Designing a nanobody against a Lachnospiraceae glutaredoxin

This site on a glutaredoxin from Lachnospiraceae poses a mixed chemical problem. Nonpolar side chains on a helix lie beside a strand where acidic and hydrophobic residues alternate, so a binder has to cover greasy surface while leaving nearby charges with either water or a partner.

Target sequence: MRVTLIGSHLCPDTVAAMNRLLAEGAEIEYKDILSCHRDLREYLNLRDNSPVFDEVRGTDRLGVPCFITEDGTVTLDIADVLGHR

Starting nanobody: EVQLQASGGGFVQPGGSLRLSCAASGYTSNFLLMGWFRQAPGKEREFVSAIDVRSGSITYYADSVKGRFTISRDNSKNTVYLQMNSLRAEDTATYYCAPHRVRYSGGPPPSYDYWGQGTQVTVSS

Structure prediction before any mutation:
Amino acid sequence: MRVTLIGSHLCPDTVAAMNRLLAEGAEIEYKDILSCHRDLREYLNLRDNSPVFDEVRGTDRLGVPCFITEDGTVTLDIADVLGHR
Amino acid sequence: EVQLQASGGGFVQPGGSLRLSCAASGYTSNFLLMGWFRQAPGKEREFVSAIDVRSGSITYYADSVKGRFTISRDNSKNTVYLQMNSLRAEDTATYYCAPHRVRYSGGPPPSYDYWGQGTQVTVSS
Repeated sequence: MRVTLIGSHLCPDTVAAMNRLLAEGAEIEYKDILSCHRDLREYLNLRDNSPVFDEVRGTDRLGVPCFITEDGTVTLDIADVLGHR
Repeated sequence: EVQLQASGGGFVQPGGSLRLSCAASGYTSNFLLMGWFRQAPGKEREFVSAIDVRSGSITYYADSVKGRFTISRDNSKNTVYLQMNSLRAEDTATYYCAPHRVRYSGGPPPSYDYWGQGTQVTVSS
């Protein structure tokens, strides 16, 4: 399975998600919002515009890890990534 | 070109320990993770462990090996290790070191699939 993982190496939940996806044999495109402005801008566009982030916007939560499945579905729940396969 | 050589396998009794080594060169700019995989006869190759090659401090493990196996890296020797303790019969497999298929944004997609010969670990009474 192929998935985009958006998060931060300083976020324990991102590290846990990476670990789980590795164990499932996923092909991972990892975007670290603290390592690269391009990744940060992509995340900010999602956080600003995606309905998935409705409960996140206006709070101090980041909404990471964030997953984009191969079909382009955005989710904050790793179960949605793993349950589809 | 990347050269990966896994070594340190052998025969061991259940409960025993082994330390695997992976000597590598040229991989730091193209890989995020270096890892260990294993394949038992009649089974698919499975993820065992990985370490972040830039930091050397973030590590990942399959559930079946957590608490028993420890991945580490010696920066001075460009070598990744897998310390395997409390070995079980289920750990019997050929172990391979390879870069994991994880790419960071803006990097080229992984264009190689390199597994080498591997090293045999046999855990048996």

Every structure and binding effect described here is computed, and none is measured. Residues are numbered sequentially along each chain, without an antibody numbering scheme. Target residues are always marked as such, and all others belong to the nanobody.

In the starting model, L33 in CDR1, I58 in CDR2, H100 in CDR3 and framework residues F47 and Y60 cover the helical patch around target V15 and L22, while CDR3 runs along the strand at target E27 to Y30. Each step alters the incumbent, the best design so far, and is compared with it.

1. What does R101Y in CDR3 do? Result: The variant is predicted to bind about as tightly as the incumbent, which stays. Arginine forms a salt bridge with target E27 and a backbone hydrogen bond with target I28, whereas tyrosine only grazes target A26, E27 and I28. The even outcome suggests that this salt bridge brings little net benefit.

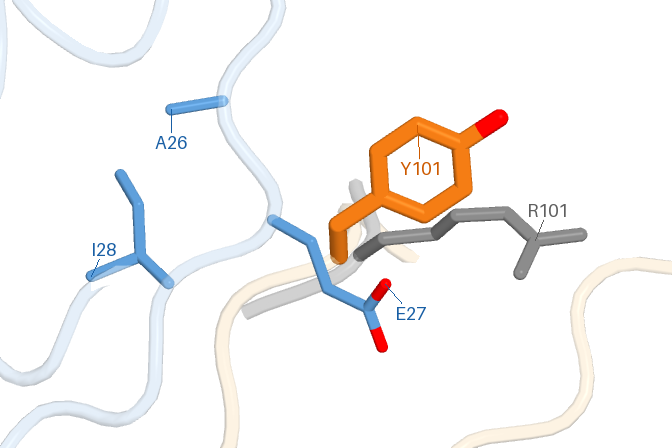
R101Y beside target A26, E27 and I28, with the old side chain in gray, the new one in orange and target residues in blue. Dashes in these pictures mark polar contacts in a single prediction; the description keeps to bonds found in a majority of the models.

2. What follows from G56P in CDR2 with G107Y and Y112H in CDR3? Result: This design is predicted to bind more tightly and becomes the incumbent. None of these positions keeps up a contact with the target before or after, so contacts do not explain the gain. Replacing flexible glycines may steady the loops, but no single change can be credited.

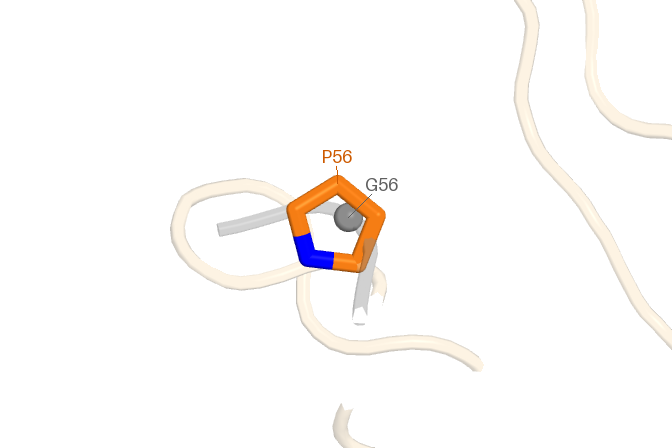
G56P, with no target residue near enough to be drawn.

3. How does R101P in CDR3 fare? Result: Tighter binding is predicted, and the proline is carried forward. The salt bridge to target E27 disappears, proline makes no lasting contact in this model, and V102 loses touch with target M18. Since the gain comes despite these losses, proline may help by restricting the loop to a suitable backbone shape.

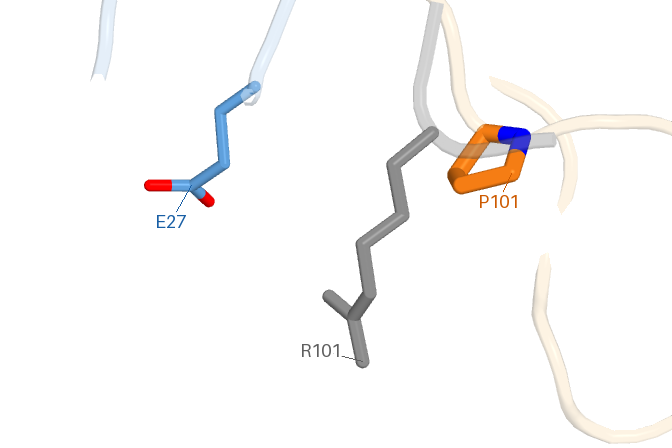
R101P next to target E27.

4. What happens with H100L in CDR3? Result: The variant is predicted to bind far more weakly, so histidine stays. Both side chains rest against target L22, but with leucine the nanobody shifts, R103 loses its contact with target E29, and S105 loses its hydrogen bond to target D39. Pairing leucine with leucine looks sensible locally, yet it seems to disturb the placement of the loop beyond.

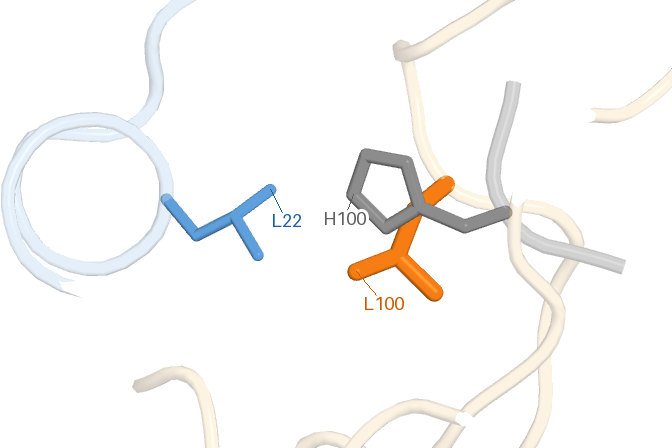
H100L next to target L22.

5. What is the effect of R103M, Y104D and S105G together in CDR3? Result: Much weaker binding is predicted, and the incumbent stands. In the incumbent, R103 pairs its backbone with target I28 and Y30 and lies against target E29. Y104 meets target Y30 and D32 and hydrogen-bonds to target S35, while S105 bonds to target D39. The variant cannot be placed reliably, though removing a positive charge and adding a negative one plausibly suits this acidic surface poorly.

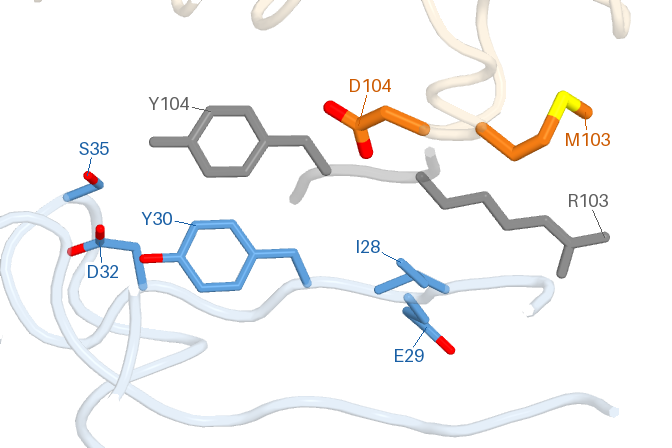
Y104D and R103M laid onto the earlier design's pose, with target I28, E29, Y30, D32 and S35.

6. How do R103Y and S105D in CDR3 compare with the incumbent? Result: The pair is predicted to bind far more weakly and is dropped. Tyrosine keeps the backbone bonds to target I28 and Y30 and adds a hydrogen bond to target E27. Aspartate trades serine's bond to target D39 for a salt bridge with target K31, but sits close to target E29, D39 and E42, and Y104 loses its bond to target S35. Repulsion may outweigh the new contacts, although losing arginine could also be responsible.

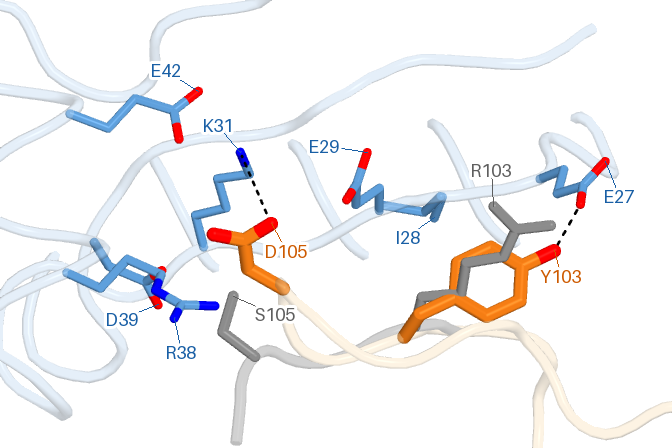
R103Y and S105D among target E27, I28, E29, K31, R38, D39 and E42.

7. What comes of L33D in CDR1 with R103H in CDR3? Result: The incumbent stays, as the variant is predicted to bind much more weakly. No dependable arrangement of the complex emerges. L33 normally lies against target L22, where a carboxylate would probably be costly to bury, and histidine lacks arginine's reach and reliable charge near target E29. Either change could account for the loss.

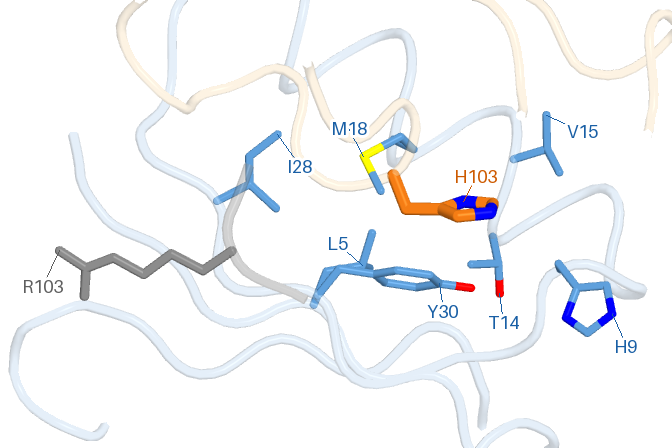
R103H laid onto the earlier design's pose, with target residues including V15, M18, I28 and Y30.

8. What do L33F in CDR1, T59S in CDR2 and Y104F in CDR3 do together? Result: Predicted binding is far weaker, and none is kept. Beforehand, L33 touches target L22, T59 brushes target N19, and Y104 hydrogen-bonds to target S35. The variant's position is too uncertain to assign contacts. Extra bulk at 33 and the missing hydroxyl at 104 are both possible causes.

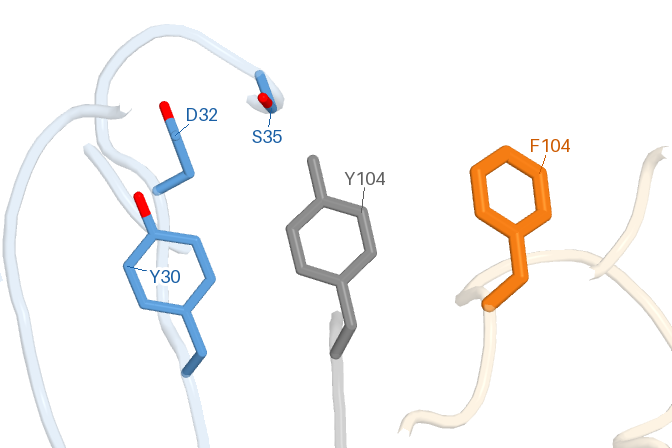
Y104F laid onto the earlier design's pose, near target Y30, D32 and S35.

9. What happens when H100L accompanies Y104L in CDR3? Result: This design is predicted to bind much more weakly and is set aside. It has no trustworthy docking geometry. Leucine at 104 lacks both the ring that meets target Y30 and D32 and the hydroxyl available to target S35. However, H100L beside target L22 causes a large loss alone, so the cost of Y104L is unknown.

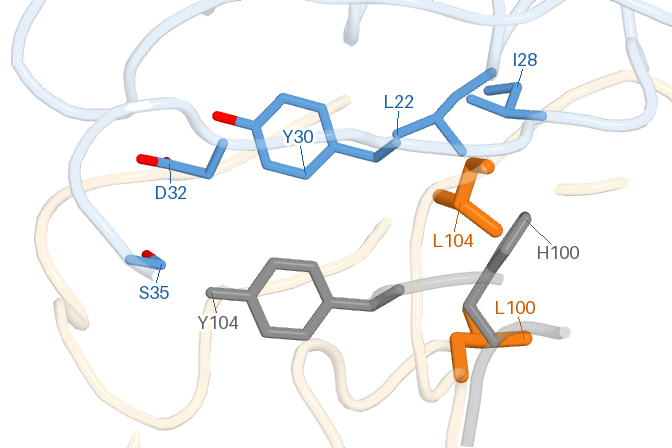
Y104L and H100L laid onto the earlier design's pose, with target L22, I28, Y30, D32 and S35.

10. How does T59Q in CDR2 fare with H100Y and Y104M in CDR3? Result: Far weaker binding is predicted, leaving the incumbent in place. Position 59 still skims target N19, and position 100 still contacts target L22. Methionine keeps the contact with target Y30 but loses those with target D32 and S35, which may contribute, as may the larger ring at 100.

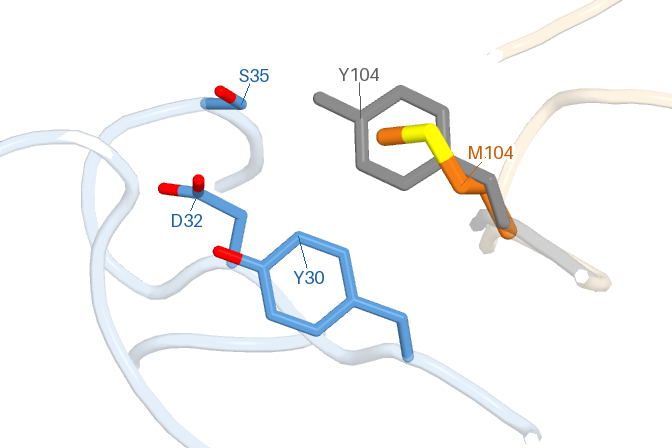
Y104M near target Y30, D32 and S35.

11. What follows from H100F, V102Y and Y104V in CDR3? Result: The combination is predicted to bind far more weakly and is discarded. The original residues meet target L22, I28 and Y30, respectively, and their replacements cannot be located with confidence. A large ring in place of compact V102 might crowd the strand, but that change is not tested alone.

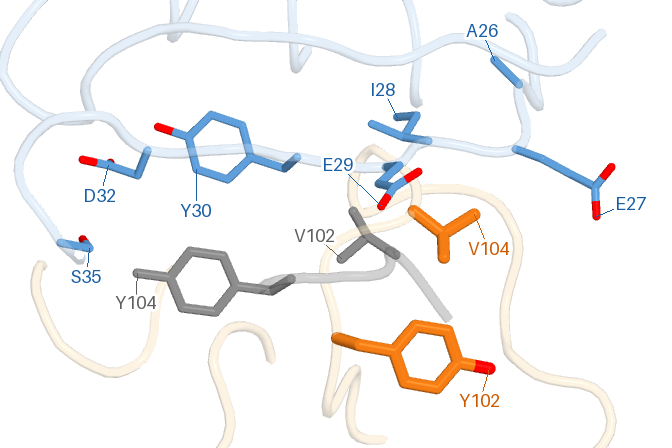
V102Y and Y104V laid onto the earlier design's pose, along target A26 to Y30, D32 and S35.

12. What is the effect of I58F in CDR2 with Y104V and S105K in CDR3? Result: Binding is predicted to be much weaker, so the incumbent remains. The changes affect I58's contact with target V15, Y104's contacts with target Y30, D32 and S35, and S105's bond to target D39. Lysine might seem a good partner for that aspartate, but the model settles on no convincing complex, and the cause is unresolved.

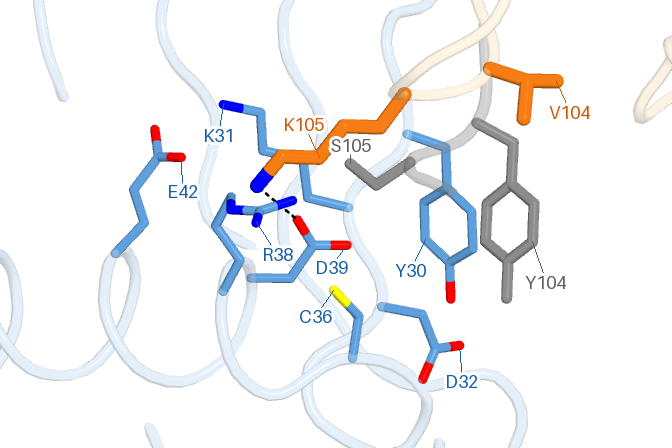
S105K and Y104V with target Y30, K31, D32, C36, R38, D39 and E42.

13. What does R103I in CDR3 do alone? Result: The variant is predicted to bind far more weakly, and arginine is retained. Isoleucine keeps the backbone bond to target Y30 but loses the one to target I28, along with the contact with target E29. V102 regains target M18 without making up the difference. A short, branched, neutral side chain appears to be a poor substitute for a long cation beside this acidic strand.

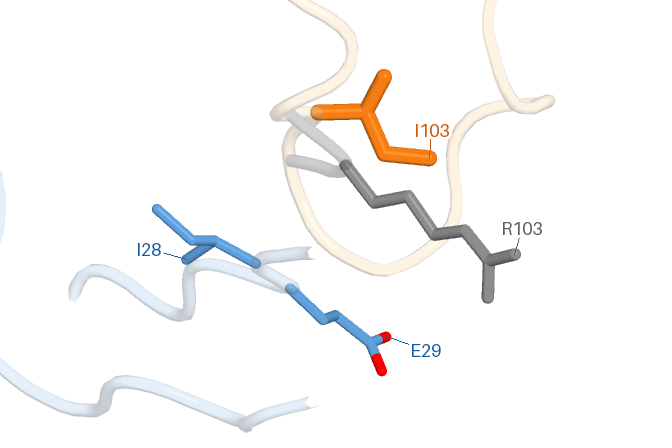
R103I beside target I28 and E29.

14. What comes of D52M in CDR2 with H100Q in CDR3? Result: This design is predicted to bind more tightly and takes over as the incumbent. Methionine reaches target H9, where aspartate has no stable contact, while glutamine touches target L22 more lightly than histidine does. L33 gains contact with target M18, I58 with target H9, and P101 with target E27, although the hydrogen bonds from Y104 to target S35 and S105 to target D39 are lost. Broader packing may explain the gain, but the credit belongs to the pair.

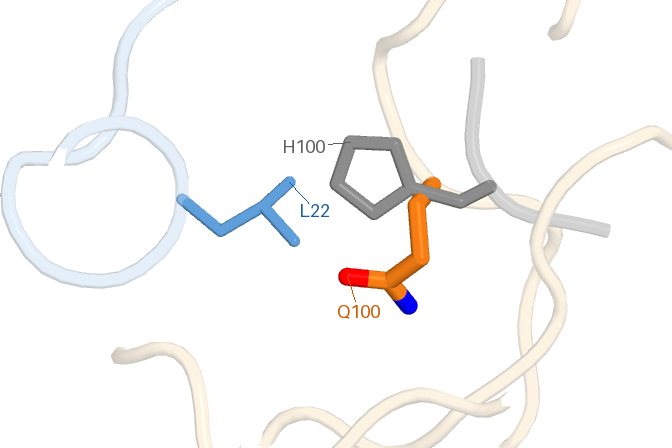
H100Q next to target L22.

15. What happens when P101R restores the starting residue in CDR3? Result: Much weaker binding is predicted, so proline stays. Both residues contact target E27 and make a backbone bond with target I28, which proline can do through its carbonyl. Arginine adds the salt bridge to target E27, and Q100 settles against target L22. However, Y104 loses target D32, and S105 loses the hydrogen bond it makes to target R38 in the incumbent. As in step 3, loop shape seems to matter more than this charge pair.

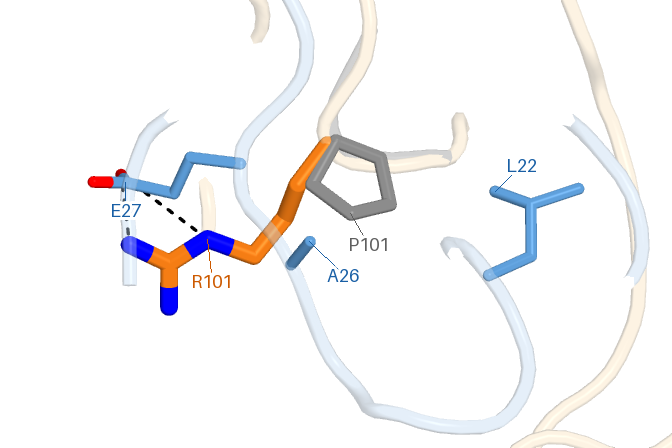
P101R with target L22, A26 and E27.

16. How does R103F in CDR3 fare? Result: The variant is predicted to bind far more weakly and is not kept. Phenylalanine preserves the backbone bonds to target I28 and Y30 and lies along target E27 to E29, but cannot form the incumbent's salt bridge with target E29. Y104 loses target D32, and S105 exchanges its bond to target R38 for contact with target K31. Aromatic packing apparently cannot replace arginine's charge and shape here.

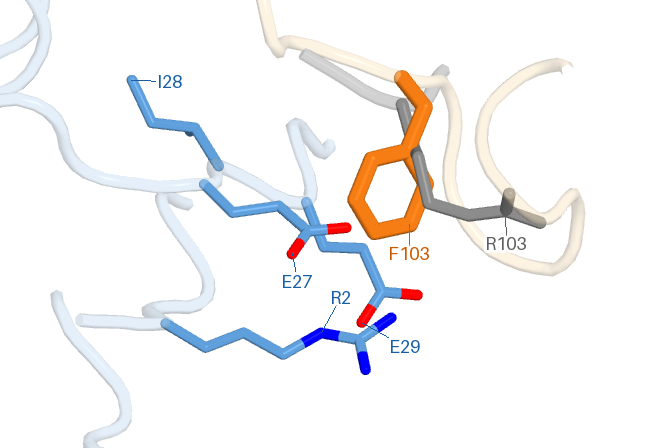
R103F with target R2, E27, I28 and E29.

17. What do L33V in CDR1 and P101R in CDR3 do together? Result: The design is predicted to bind much more weakly, and the incumbent holds. The shorter valine loses leucine's contacts with target M18 and L22. Arginine again bridges to target E27, while Q100 gains contact with target L22 and S105 loses its bond to target R38. Because P101R alone causes a large loss, valine's share is uncertain.

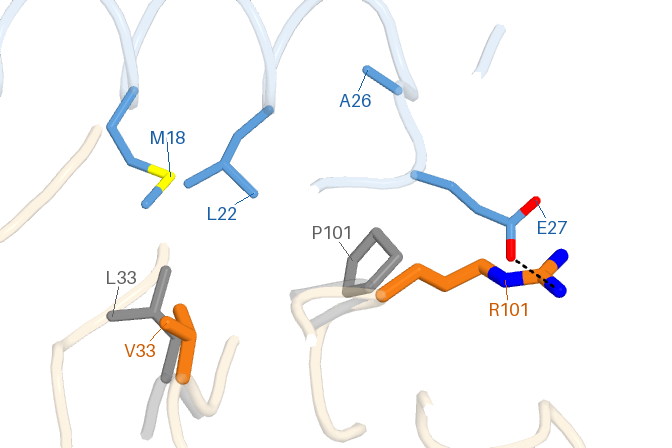
P101R and L33V with target M18, L22, A26 and E27.

The best design overall comes from step 14 and carries D52M, G56P, H100Q, R101P, G107Y and Y112H. It is predicted to bind far more tightly than the starting nanobody, with moderate confidence in the modelled interface.

Final sequence: EVQLQASGGGFVQPGGSLRLSCAASGYTSNFLLMGWFRQAPGKEREFVSAIMVRSPSITYYADSVKGRFTISRDNSKNTVYLQMNSLRAEDTATYYCAPQPVRYSGYPPPSHDYWGQGTQVTVSS

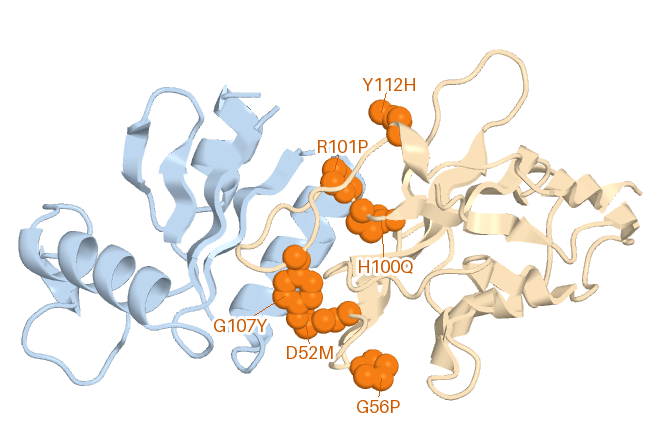
The whole final complex, with the target in pale blue, the nanobody in pale orange and side chains that differ from the start as orange spheres.

On the helical patch, the predictions favor broad nonpolar coverage. L33, F47, I58 and Y60 together cover target V15, M18, L22 and A23, Y61 makes a backbone hydrogen bond to target N19, and M52 and I58 extend the interface to target H9.

Along the strand, they favor a CDR3 that pairs backbone to backbone, with proline at 101 and arginine at 103 facing target E29. These two preferences have the clearest support from single changes. The best design also keeps compact V102 against target M18 and I28, L32 and aromatic Y104 against target Y30, and small, polar S105 by target R38, although none of these is tested alone.

The predictions argue against leucine at 100, where polar histidine or glutamine is accommodated, against hydrophobic replacements for R103, and against giving up P101 for a salt bridge. More tentatively, they discourage replacing L33 or Y104 and bringing negative charge near target E29, D39 and E42.